Target, a death domain-containing protein from the sponge Amphimedon queenslandica: TLTIKDLVDIIRVLKDGNFQTTKWLNLGLYLGLIHNDLKVIETNYPRDAERCLRECLAKWLTDDIEATWNKLTIAVGEVGETSVAEYIHV

Starting nanobody (VHH): QVQLQESGGGLVQAGGSLRLSCAASGSISSDDNMGWYRQAPGKEREFVAAIIYDGSTRYADSVKGRFTISRDNAKNTVYLQMNSLKPEDTAVYYCAVRVFSRGAERYWGQGTQVTVSS

In silico complex, binder last:
Amino acid sequence: TLTIKDLVDIIRVLKDGNFQTTKWLNLGLYLGLIHNDLKVIETNYPRDAERCLRECLAKWLTDDIEATWNKLTIAVGEVGETSVAEYIHV
Amino acid sequence: QVQLQESGGGLVQAGGSLRLSCAASGSISSDDNMGWYRQAPGKEREFVAAIIYDGSTRYADSVKGRFTISRDNAKNTVYLQMNSLKPEDTAVYYCAVRVFSRGAERYWGQGTQVTVSS
């Protein structure tokens, strides 16, 4: 189970796998976050997709007490980042 | 903390077969994903095959139908059966494991040379 302590590793793996940061909002939706919460993040950090991605993942890790690498991998695939999802696998 | 030892590489004629093995030891479990990458001279290391925790397999398009990955959980060993080998399969083949309990860190073996002659 992942927590906020795992945020650094998640960011590293997504970056190393070349995740497109502009897909952060849809990633948050597939992770189960509420659209309004994601729009607040966007408003707080306009035109800063890297920061929005970080804040989105931090929110997810805080809200989901059963956060897992498998959930993240599925969500990454759902936003169309299939090669990144495979990179997370191995 | 995780050690990977590859074996089974060598020289083979085109159309032939080889079976690679990779024994993993240390802090690893059957829930960790294992796979194979390869690197030809002057090229980037590329994905070949993976077997993930639920037993499902993934393959690069260039090897589908010719290569088969399998795993013996009792021995923490992953295998790559390579059939119908082509000169373009010539590369150093690396075993990889992703250990999710350790920050999803990826560990590599030393590599084993596969050379396919025409």

The site centers on the end of the target chain, where helical Glu86, Tyr87, Ile88 and His89 lead into the last residue, Val90. The target's Asp9, Arg12, Val13, Trp69 and Asn70, also in helices, complete it. Numbering runs sequentially along each chain and follows no antibody scheme. The structures here are modeled, so read every effect on binding as a prediction, with nothing measured. Each mutant is compared with the parent sequence, meaning the best design up to that point, and all substitutions are in the binder.

Relative to the parent sequence, combining N33I, R98K and G103L is predicted to make a much poorer binder. In the parent, CDR1 Asn33 hydrogen-bonds to the backbone of the target's His89. In CDR3, Arg98 bonds to the backbones of the target's Tyr87 and Ile88, and the Gly103 backbone bonds to its Arg12. The mutant has no reliable bound structure. Isoleucine has no polar group, lysine offers fewer hydrogen-bond donors than arginine, and leucine restricts the backbone more than glycine, so any of them could be responsible.

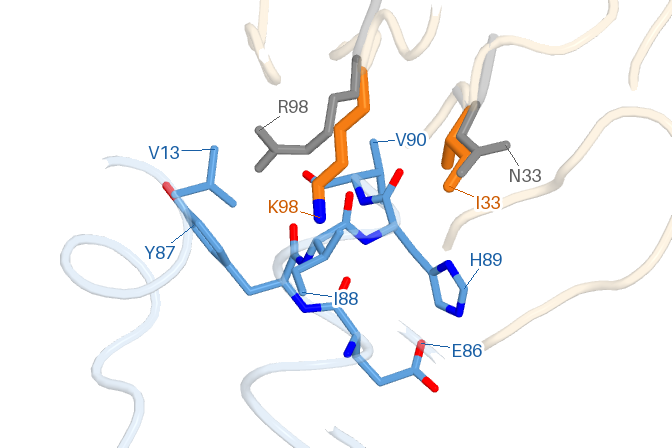
R98K and N33I laid onto the parent's pose near target Val13 and Glu86 through Val90, with old side chains in gray, new ones in orange and target residues in blue. Each close-up shows one of several predicted models, with close polar atoms joined by dashes; some don't hold up in repeat predictions, and the text doesn't count them.

The Y53Q mutant is classed as about neutral for predicted affinity. CDR2 Tyr53 hydrogen-bonds to the target's Asn70, whereas glutamine finds no lasting partner. That bond apparently contributes little, and the parent sequence stays.

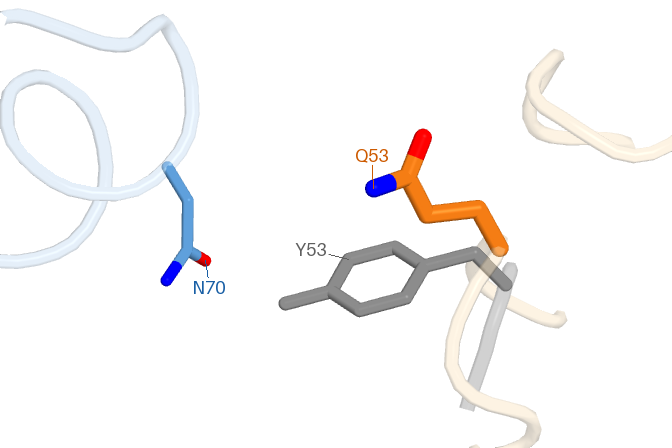
Y53Q beside target Asn70.

For I52H, the predicted outcome is a large loss of affinity. CDR2 Ile52 rests against the target's His89, and with histidine in its place the complex cannot be modeled with confidence. A flat, polar ring is probably a poor stand-in for a branched hydrocarbon here.

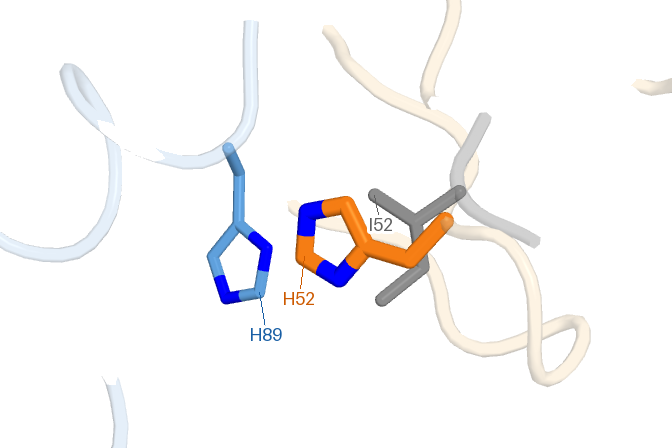
I52H beside target His89.

In the I52T mutant, modeled recognition of the target is poorer than in the parent sequence, though the drop is smaller than with histidine. The binding mode is again uncertain. Threonine keeps isoleucine's branching but is shorter and carries a hydroxyl, so it likely offers the target's His89 less nonpolar surface.

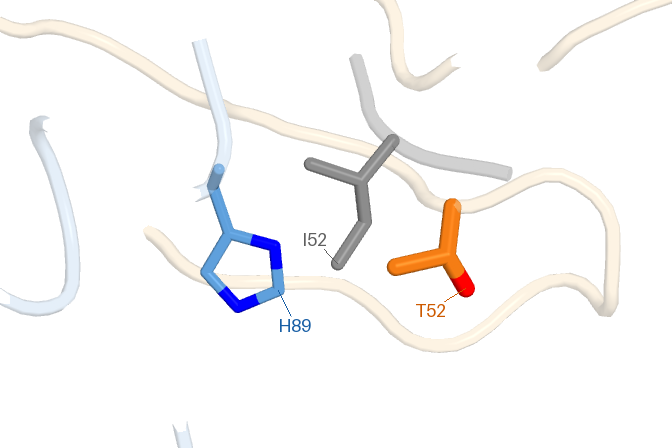
I52T next to target His89.

Versus the parent sequence, the N33L/M34Q/A104F mutant is expected to be by far the weaker binder. It replaces the Asn33 amide at the target's His89, makes CDR1 Met34 polar where it grazes the target's Val90, and enlarges CDR3 Ala104, which lies against the target's Trp69. No dependable pose emerges, and this mutant alone cannot separate the three effects.

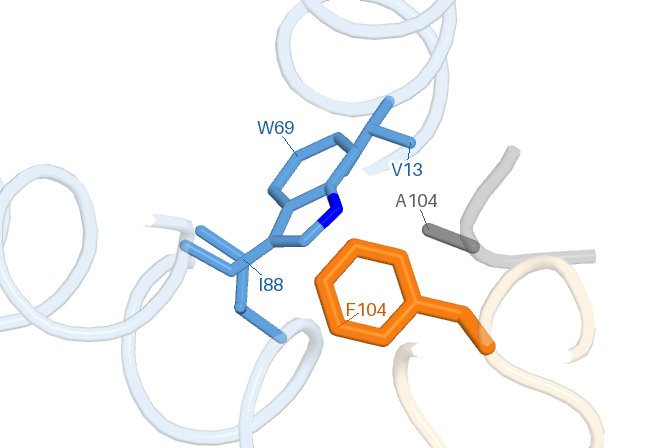
A104F among target Val13, Trp69 and Ile88.

There is reason to expect that I52Y makes binding much weaker. The Ile52 contact with the target's His89 gives way to an unsettled complex. With histidine, threonine and tyrosine all falling short, I infer that this position prefers a medium-sized aliphatic side chain.

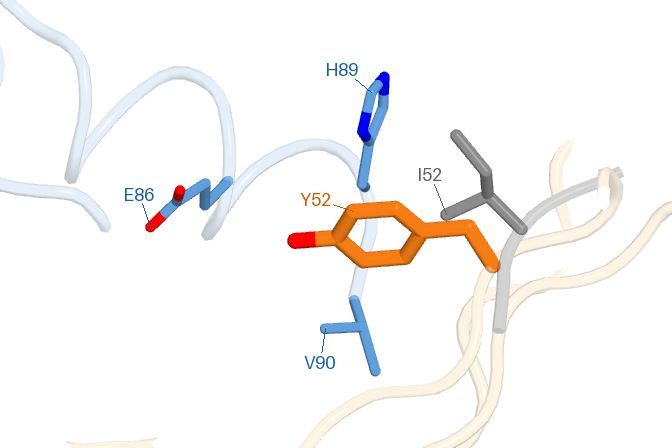
I52Y near target Glu86, His89 and Val90.

Together, N33V, Y53L and F100W make a far poorer predicted binder than the parent sequence. They remove the polar side chains facing the target's His89 and Asn70, and enlarge CDR3 Phe100, which sits against the target's Trp69. The mutant cannot be placed reliably. Since losing the Asn70 bond was tolerated in Y53Q, I would suspect positions 33 and 100 first.

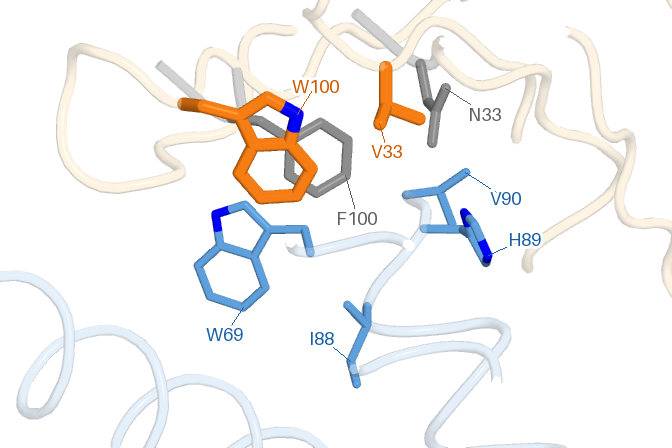
F100W and N33V near target Trp69, Ile88, His89 and Val90.

The A50S/R58Q/A96V mutant is predicted to be affinity-enhancing. In CDR2, Ser50 keeps alanine's contact with the target's Val90, while Gln58 gives up arginine's salt bridge to the target's Glu86 and only brushes that residue. At the base of CDR3, Val96 touches Val90 lightly, as alanine did, and framework Phe47 now packs against it too. A snugger enclosure of this hydrophobic residue may explain the gain, although no single substitution can be credited. The salt bridge is evidently dispensable in this combination, which becomes the parent sequence.

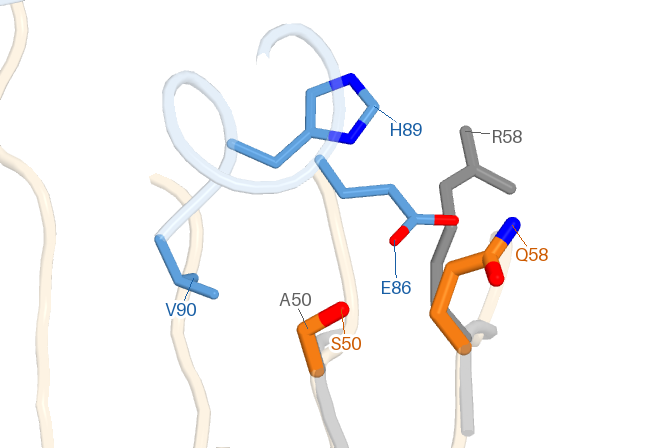
R58Q and A50S near target Glu86, His89 and Val90.

With A104F alone, the predicted outcome is a steep loss of affinity. Alanine's methyl group sits against the target's Trp69, and adding a phenyl ring leaves no convincing bound structure. There is probably too little room for it. This substitution could by itself account for the result with N33L/M34Q/A104F.

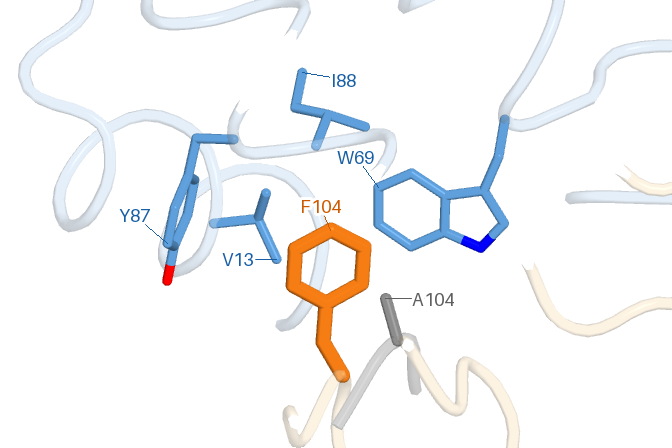
A104F among target Val13, Trp69, Tyr87 and Ile88.

In the R98K/F100Y/R106H mutant, computed recognition is much poorer than in the parent sequence. All three positions are in CDR3. Arg98 bonds to the target's Tyr87 and Ile88 backbones and lies along Ile88 through Val90. Phe100 meets the target's Trp69, and Arg106 leans on its Tyr87 while bonding to the Val90 backbone. The mutant's pose is too uncertain to show which contacts survive. Both mutants containing R98K fare badly, which hints that lysine cannot replace the multi-point grip of a guanidinium group, but neither isolates it.

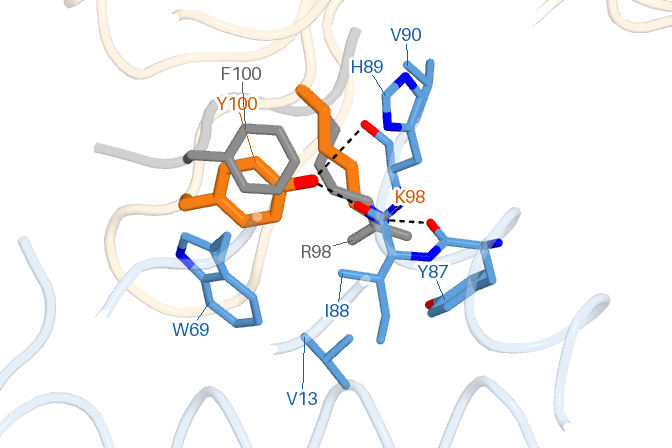
R98K and F100Y near target Val13, Trp69 and Tyr87 through Val90.

Versus the parent sequence, the Q58Y mutant is predicted to be the stronger binder. Glutamine only skims the target's Glu86, whereas tyrosine packs against its His89, which the binder's Asn33 and Ile52 already touch. A broad aromatic face is a good partner for a histidine ring, and that added packing likely explains the gain. Tyr58 is carried forward.

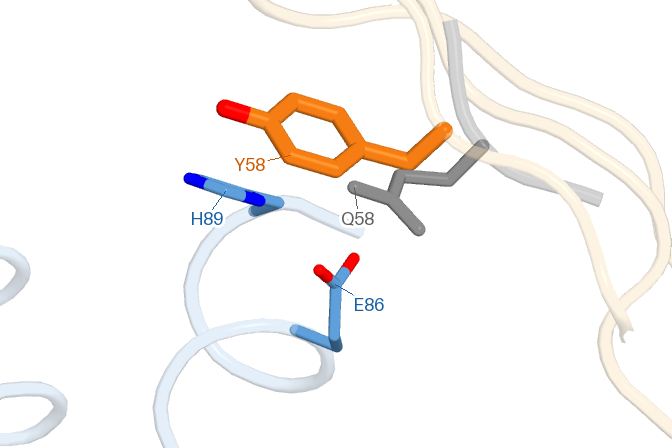
Q58Y beside target Glu86 and His89.

There is reason to expect that D54G, V96A and R102G together weaken binding greatly. Positions 54 in CDR2 and 102 in CDR3 make no persistent target contact before or after. Val96, however, packs against the target's Val90 in this parent, and alanine hardly reaches it. The binder's Phe47 also trades Val90 for Glu86, and its Tyr53 loses the target's Asn70. A looser fit around Val90 is one plausible cause, and extra loop flexibility from two glycines is another.

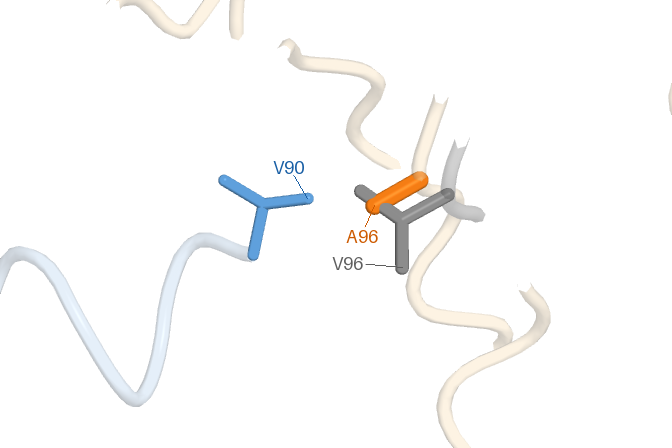
V96A beside target Val90.

The combination of N33D, S50I and R106E makes a much poorer modeled binder than the parent sequence, with no trustworthy pose. Asn33 and Arg106 bond to the backbones of the target's His89 and Val90, and the carboxylates replacing them cannot normally donate hydrogen bonds. The target's nearby Glu86 may also repel them, and isoleucine may crowd Val90 where Ser50 fits. These possibilities cannot be told apart.

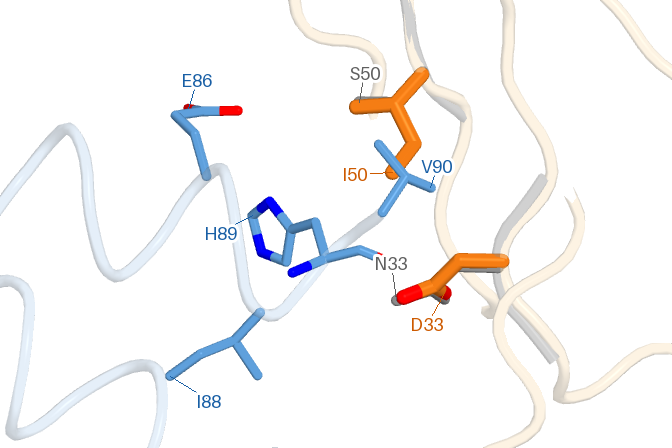
N33D and S50I laid onto the parent's pose near target Glu86, Ile88, His89 and Val90.

The N33S/Y58W/V96A mutant is classed as strongly affinity-reducing in the predictions. Ser33 keeps the bond to the target's His89 backbone but packs against Val90 instead of His89. Trp58 spreads across the target's Thr73, Ala85, Glu86 and His89. The binder's Ser50 gains a bond to His89 and its Phe47 reaches Glu86, while Ala96 withdraws from Val90 and Tyr53 loses Asn70. The contacts do not readily explain so large a drop, and a broader footprint is no guarantee of a better design. V96A recurs here, though again in company.

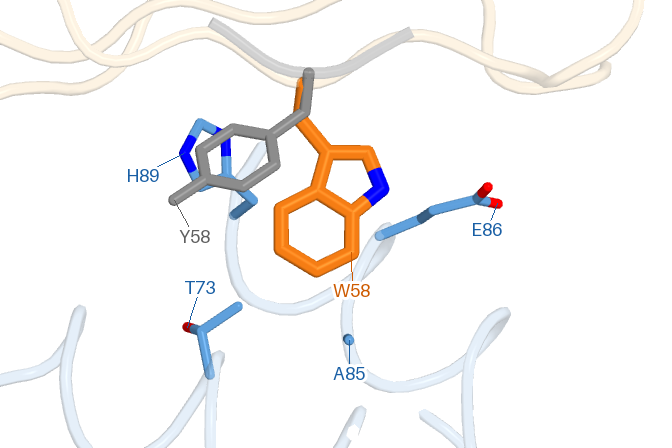
Y58W with the old binder laid onto the new pose, near target Thr73, Ala85, Glu86 and His89.

For R106Q, the predicted outcome is a gain of affinity. Glutamine preserves arginine's packing against the target's Tyr87 and its bond to the Val90 backbone, and it adds a hydrogen bond to Tyr87. Elsewhere, the binder's Phe47 picks up Glu86 and its Tyr53 stops packing against Asn70. The shorter, neutral amide can both donate and accept hydrogen bonds, which seems to suit this spot better than a positive charge. Gln106 joins the parent sequence.

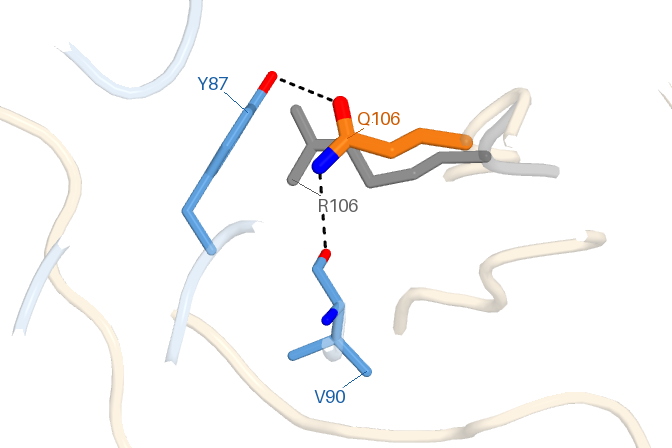
R106Q beside target Tyr87 and Val90.

In the Y59F mutant, predicted recognition is about equal to that of the parent sequence. This CDR2 position makes only glancing contact with the target's Glu86, with or without the hydroxyl, so that group appears unimportant. Tyr59 is retained.

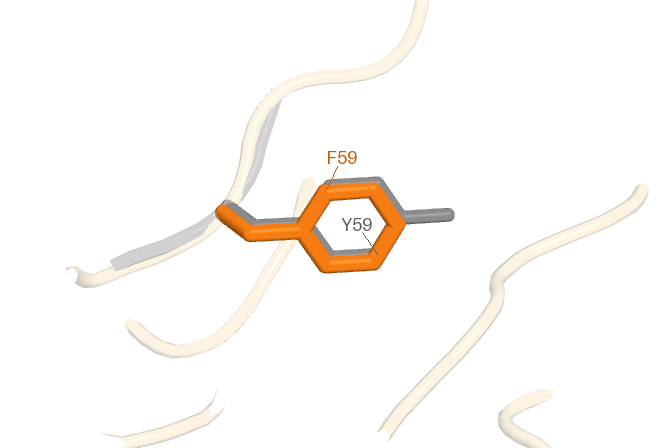
Y59F, with no target residue close enough to be drawn.

The best design overall carries A50S, R58Y, A96V and R106Q. It has a confidently modeled interface and is predicted to bind far better than the starting nanobody.

Final sequence: QVQLQESGGGLVQAGGSLRLSCAASGSISSDDNMGWYRQAPGKEREFVASIIYDGSTYYADSVKGRFTISRDNAKNTVYLQMNSLKPEDTAVYYCVVRVFSRGAEQYWGQGTQVTVSS

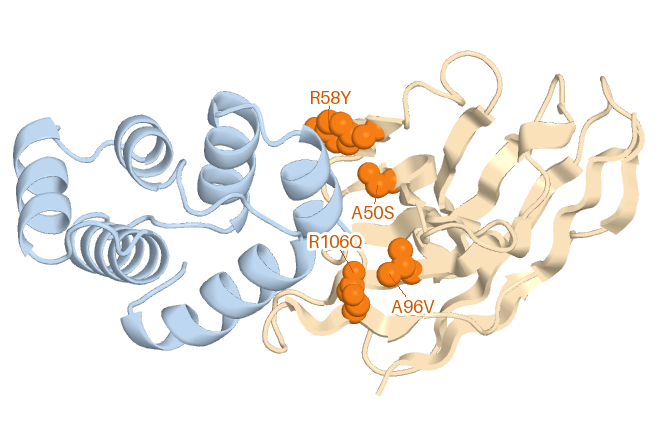
The whole final complex, with the target in pale blue, the binder in pale orange and side chains that differ from the start as orange spheres.

The predictions favor a binder that wraps the end of the target chain, packing around its side chains and hydrogen-bonding to its backbone. The target's Val90 is enclosed by the binder's framework Tyr37 and Phe47, a small Ser50 and a hydrophobic Val96. Its His89 is best served by aliphatic Ile52 and aromatic Tyr58, with polar Asn33 bonding to the backbone. Arg98 holds the target's Tyr87 and Ile88 backbones, and a neutral amide at binder position 106 suits Tyr87 and Val90. Toward the target's Trp69, the favored design keeps aromatic Phe100 and small Ala104, with the Gly103 backbone bonding to the target's Arg12.

The clearest things to avoid are polar or aromatic replacements for Ile52 and a bulky ring at 104. Replacing Asn33 or Arg98 and shrinking Val96 also look risky, though that evidence comes only from combined substitutions. The hydrogen bond to the target's Asn70, the salt bridge to its Glu86 and the hydroxyl of the binder's Tyr59 all appear optional in the models.